A binder for this site must cover exposed hydrophobic side chains while accommodating the charged and polar groups among them, which give up water at a cost. The target is an HPt domain-containing protein from a Crocinitomicaceae bacterium, and the binder is a nanobody, numbered sequentially along its chain. All structures and changes in binding described here come from computation, not measurement.

Target: MMQGNTSLVDDLVVHFVNHTPQLIDRFEVSLNAGDWNALFGATQRLMSSFRLLQQTEAIDLLNALNEQQVQIMTVTERSQLCQQLRVAVEEFA

Starting nanobody: QVQLQESGGGLVQPGGSLRLSCAASGTLSSTNMHGWYRQAPGKERELVASILVAGLLVYAESVEGRFTISRDNVKNTLYLQMNSLKPEDTAMYYCRDRQTNSWGQGTQVTVSS

In the starting model, the nanobody's CDR2 loop lies along the target's helices from D60 to Q84, while CDR1 and CDR3 reach target I72. Each trial mutates the best design so far, called the incumbent.

## Trial 1: L52I and Y59W

In CDR2, L52 packs against target M73 and E77, and the backbone of Y59 hydrogen-bonds to target Q80. With L52I and Y59W, the variant is predicted to bind less well than the incumbent. It has no reliable pose, and the effects of the branched isoleucine and bulkier tryptophan cannot be separated.

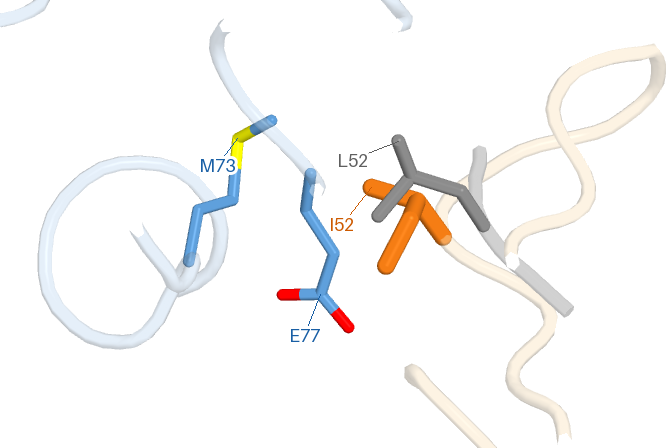
L52I beside target M73 and E77, with the old side chain gray, the new one orange and target residues blue. Dashes in these pictures mark polar contacts in a single prediction; the description keeps to bonds found in a majority of the models.

## Trial 2: R98G

R98 in CDR3 forms a salt bridge with target E77 and a hydrogen bond to the backbone of target I72. The R98G variant is predicted to associate more readily and becomes the incumbent. Glycine only grazes I72, but binder R96 now packs there, and binder M33 gains a backbone hydrogen bond to target Q69. The Y59 bond is lost. Arginine's interactions may not have repaid the cost of burying its charge.

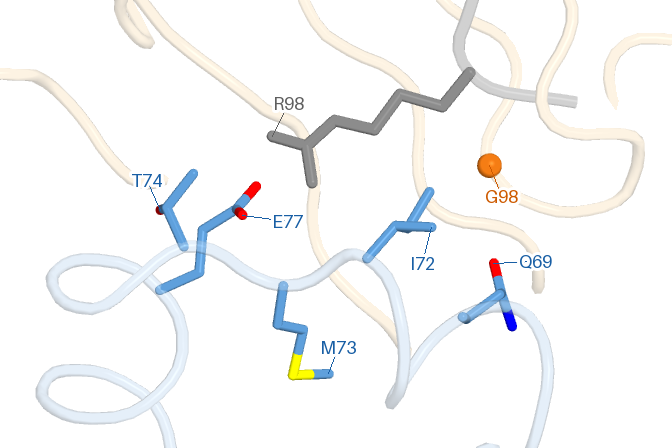
R98G with target Q69, I72 and E77.

## Trial 3: M33Q

Besides its backbone bond, M33 in CDR1 packs against target Q69, I72 and M73. In the model, M33Q looks like a step down in binding. Glutamine keeps the Q69 and I72 packing but loses M73 and the bond. A polar amide probably suits this partly hydrophobic patch less well than a thioether.

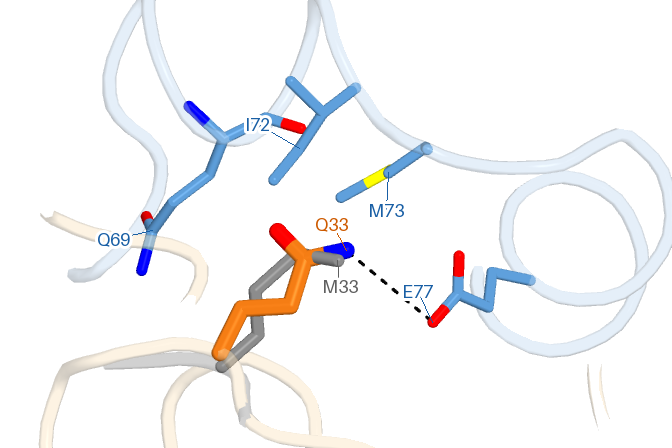
M33Q with target Q69, I72 and M73.

## Trial 4: A54H and R96M

A54 in CDR2 rests on target L61, and R96 in CDR3 on target I72. If A54H and R96M go ahead, the incumbent is expected to remain by far the better binder. No dependable pose emerges. Histidine may crowd L61, or methionine may lack something arginine supplies.

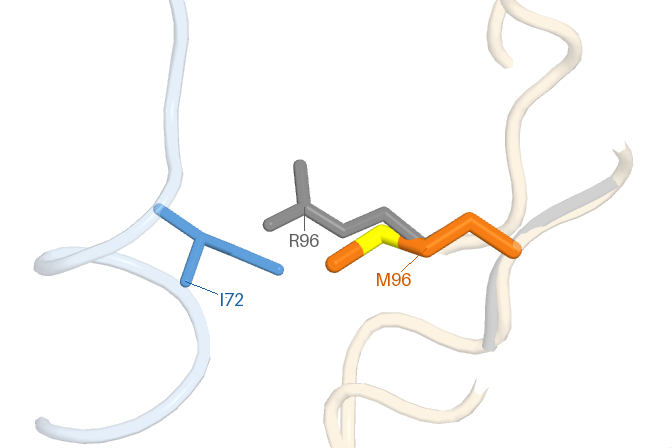
R96M near target I72, laid onto the incumbent's pose.

## Trial 5: S50R, A54G and G98A

S50 in CDR2 hydrogen-bonds to target E77, while A54 contacts L61 and G98 brushes I72. The variant carrying S50R, A54G and G98A is predicted to associate far less readily. Its placement is uncertain. Arginine could complement E77 in charge yet be too long for serine's space, although either other mutation could be responsible.

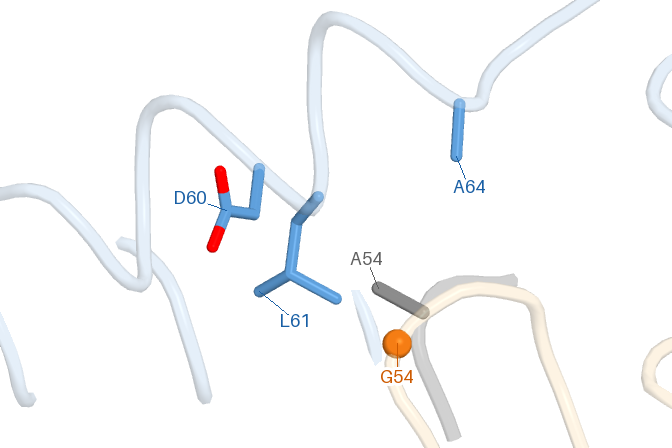
A54G near target D60, L61 and A64, laid onto the incumbent's pose.

## Trial 6: G98L

G98 has no side chain and only slight contact with target I72. Computationally, G98L is a downgrade in binding. Leucine packs on I72, and binder Y37, V53 and Q99 gain contacts with target E77, L61 and Q69, respectively. However, M33 loses its I72 packing and its bond to Q69. The gains apparently fail to offset the losses.

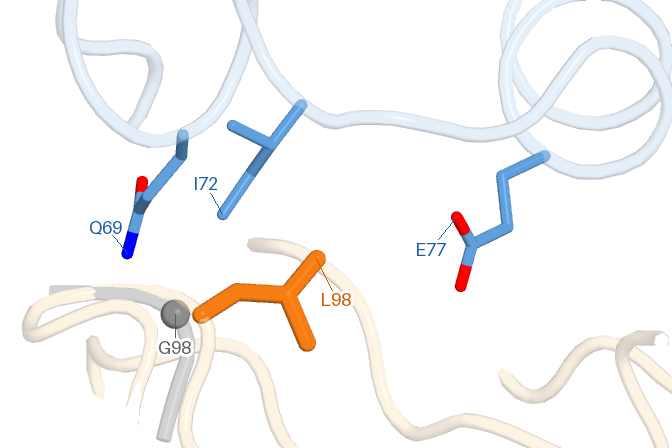
G98L with target Q69, I72 and E77.

## Trial 7: S50V and N101Y

S50 offers its hydroxyl to target E77, and N101 in CDR3 skims target I72. With S50V and N101Y, the incumbent is predicted to be much the stronger binder. The nanobody adopts a different pose, with V50 on target L12 and Y101 on target T6 and S7. Losing the hydroxyl may undermine the original pose, though tyrosine could also favor the shift.

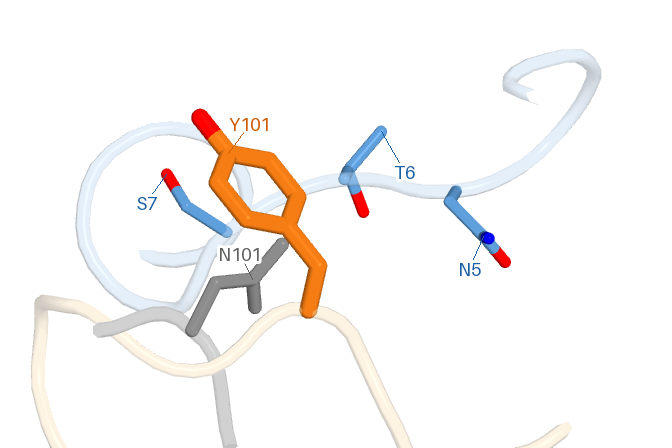
N101Y near target N5, T6 and S7, with the old binder laid onto the new pose.

## Trial 8: M33N

M33 spans target Q69, I72 and M73. The M33N variant is modelled as associating far less readily. Asparagine makes only glancing contact with these residues and E77. It is polar like glutamine but shorter, so the larger loss suggests that both reach and hydrophobicity matter.

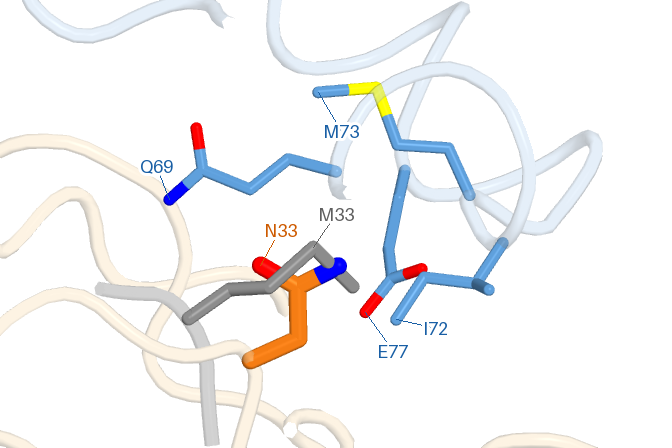
M33N with target Q69, I72, M73 and E77.

## Trial 9: R96T

R96 lies against target I72. In the calculation, R96T looks like a major setback for binding. No pose is convincing. Threonine may be too short to cover I72, but the earlier failure of a variant carrying methionine leaves open a role for arginine's charge.

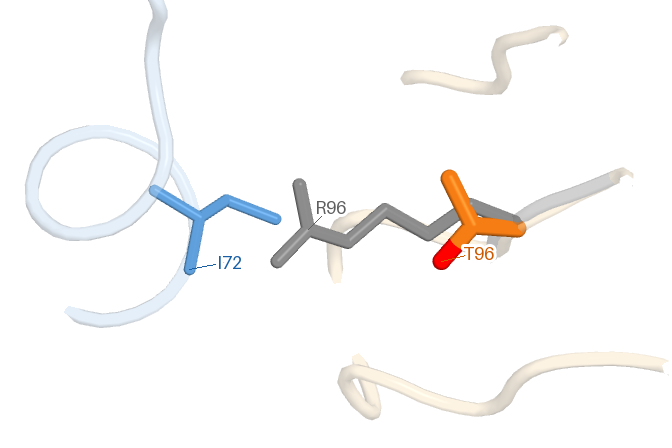
R96T near target I72, laid onto the incumbent's pose.

## Trial 10: L52E

L52 contacts target M73 and E77. If L52E goes ahead, predicted binding falls far below the incumbent's. The variant finds no trustworthy pose, plausibly because it replaces hydrophobic packing with a negative charge beside E77.

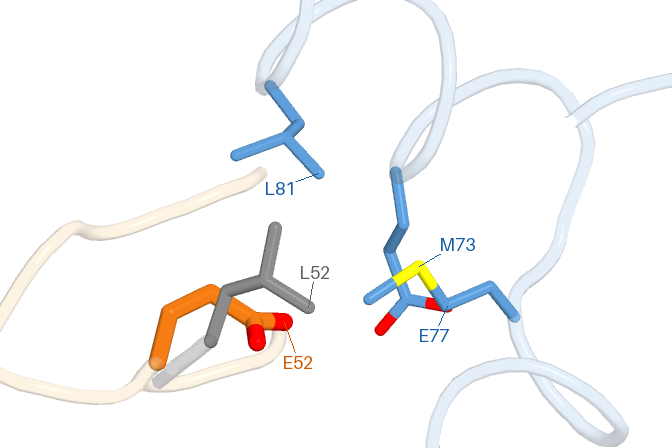
L52E near target M73, E77 and L81, laid onto the incumbent's pose.

## Trial 11: L56V and N101L

L56 in CDR2 packs against target L61 and Q84, while N101 lightly touches I72. The variant with L56V and N101L is expected to associate much less readily. V56 merely brushes target Q80 and Q84, and L101 grazes target Q68. Binder V53 gains L61, but M33 loses its backbone bond. Valine's shorter reach is a plausible cause, though it is not tested alone.

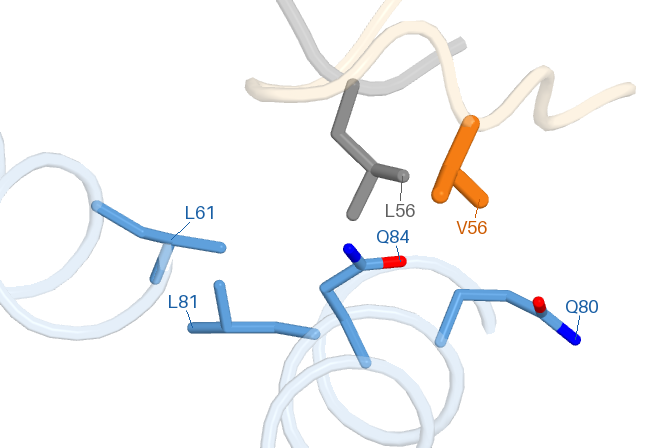
L56V with target L61, Q80, L81 and Q84.

## Trial 12: L52H

L52 presents a hydrocarbon surface to target M73 and E77. As modelled, L52H is a severe downgrade in binding. The pose is unresolved. Since histidine fails as glutamate does, charge repulsion is unlikely to be the whole explanation, and the position probably favors an aliphatic side chain.

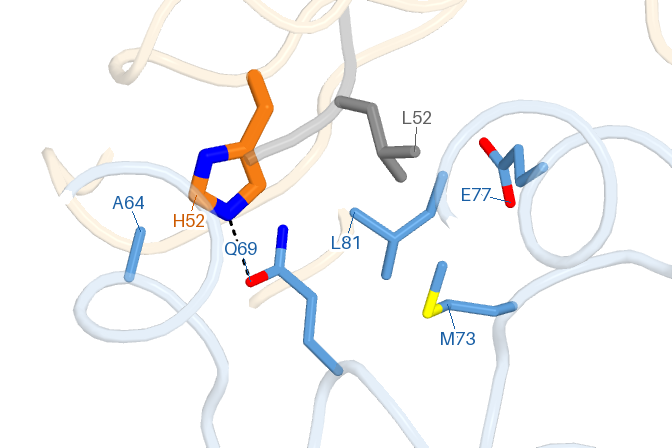
L52H with target M73, E77 and L81.

## Trial 13: N32H and G98Y

N32 in CDR1 grazes target Q69, and G98 grazes I72. With N32H and G98Y, the variant is predicted to outperform the incumbent, and it takes over. H32 remains peripheral, whereas Y98 packs against Q69, I72 and E77 and hydrogen-bonds to E77. Binder Y37, V53 and Q99 gain packing on target T74, L61 and Q69, respectively, while M33 leaves I72.

Tyrosine can serve E77 without arginine's charge, and it offers a hydroxyl that leucine lacks. This may explain the gain, but a contribution from H32 cannot be excluded.

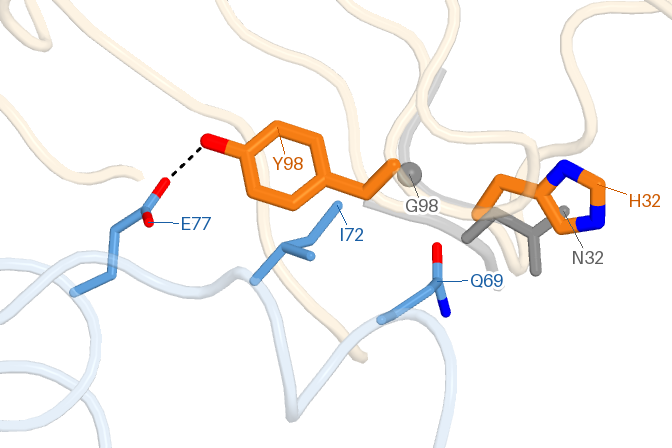
G98Y and N32H with target Q69, I72 and E77.

## Trial 14: M33F, S50E and Y59Q

M33 now contacts target Q69 and M73, S50 bonds to E77, and Y59 just reaches target T76. The variant combining M33F, S50E and Y59Q is predicted to associate far less readily. It has no credible pose. Repulsion between E50 and E77 is a likely contributor, while the other mutations cannot be judged individually.

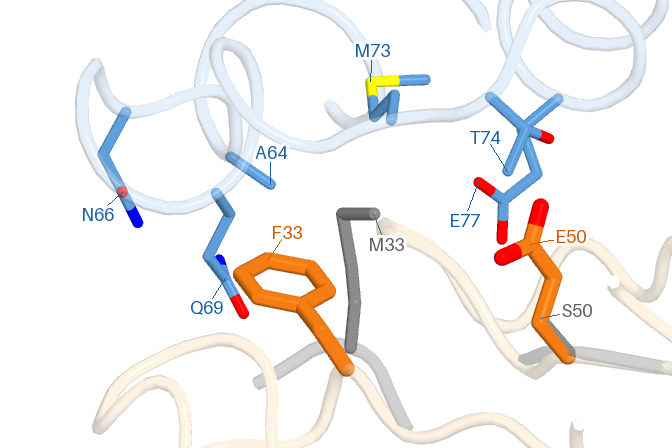
M33F and S50E near target Q69, M73 and E77, laid onto the incumbent's pose.

## Trial 15: S50E and L52I

S50 hydrogen-bonds to target E77, and L52 packs against the same residue. In the model, S50E with L52I looks like a large loss of binding. Again no pose is reliable. Replacing a hydrogen-bond donor with a carboxylate beside E77 is the more obvious chemical liability.

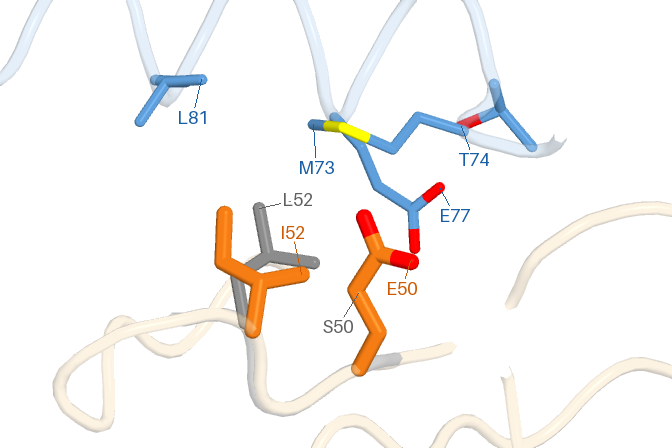
L52I and S50E near target M73, E77 and L81, laid onto the incumbent's pose.

## Trial 16: L52I

L52 rests against target E77. If L52I goes ahead alone, the variant is predicted roughly to match the incumbent, which stays. Isoleucine preserves the packing, consistent with a preference for aliphatic side chains. This implicates S50E in trial 15 and, less firmly because the background differs, Y59W in trial 1.

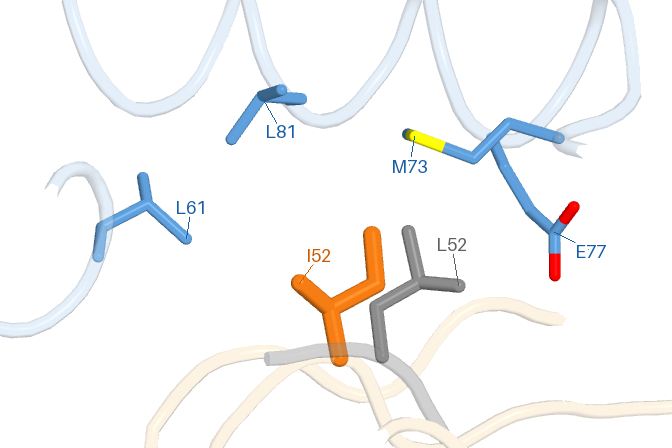
L52I with target L61, M73, E77 and L81.

## Trial 17: L28I, L52I and V53T

L28 in CDR1 has no persistent target contact, L52 packs on E77, and V53 in CDR2 packs on target L61, A64 and L65. The variant with L28I, L52I and V53T is predicted to associate more readily and replaces the incumbent. I28 stays off the interface, I52 retains E77, and T53 keeps only L61. Binder L47 gains target T74, G55 forms a backbone hydrogen bond to target Q84, and A54 leaves L61.

A small repositioning of CDR2 may be responsible. L52I alone is neutral, but the contacts do not settle how the credit divides.

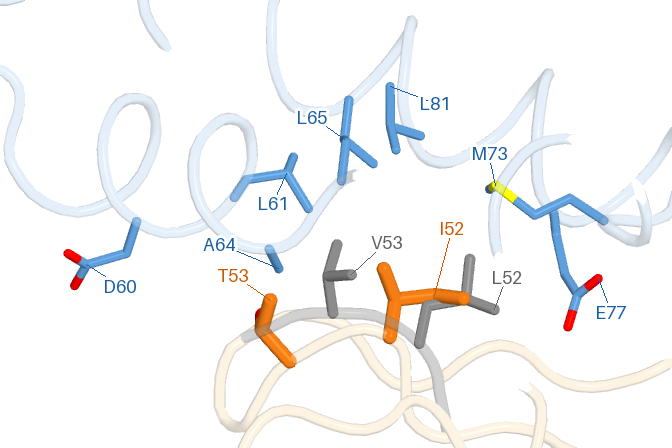
V53T and L52I with target L61, A64, L65 and E77.

## What the target favors

The best design overall carries L28I, N32H, L52I, V53T and R98Y relative to the start. Its predicted binding is far better, and its modelled interface is moderately confident.

Final nanobody: QVQLQESGGGLVQPGGSLRLSCAASGTISSTHMHGWYRQAPGKERELVASIITAGLLVYAESVEGRFTISRDNVKNTLYLQMNSLKPEDTAMYYCRDYQTNSWGQGTQVTVSS

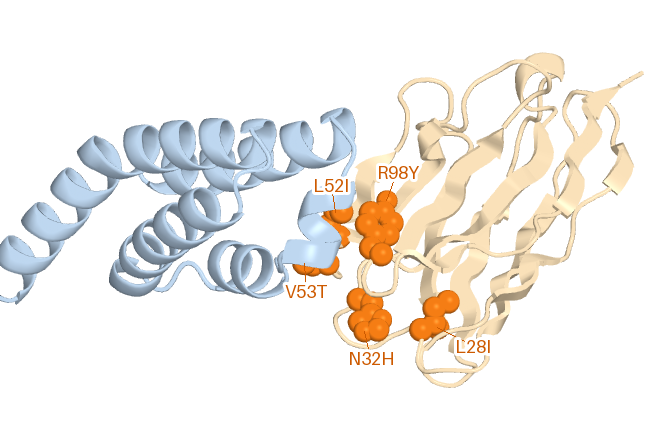
The final complex, with the target pale blue, the binder pale orange and side chains that differ from the start as orange spheres.

The predictions favor surrounding target E77 with neutral hydrogen-bond donors, binder S50 and Y98, and with hydrophobic packing from binder L47, V58 and a leucine or isoleucine at 52. They favor a long, nonpolar methionine at binder 33 against target Q69 and M73, and arginine at 96 against target I72. Further along CDR2, they support keeping L56 on target L61, L81 and Q84, with T53 beside L61. Binder Q99 adds hydrogen bonds to target N66 and Q69.

The predictions argue against acidic residues at binder 50 or 52, histidine at 52, amides at 33 and threonine at 96. Every variant that replaces S50 or A54 fares far worse, though always alongside other mutations. At 98, glycine is preferred to both arginine and leucine, so neither a salt bridge nor added packing is enough by itself to improve predicted binding.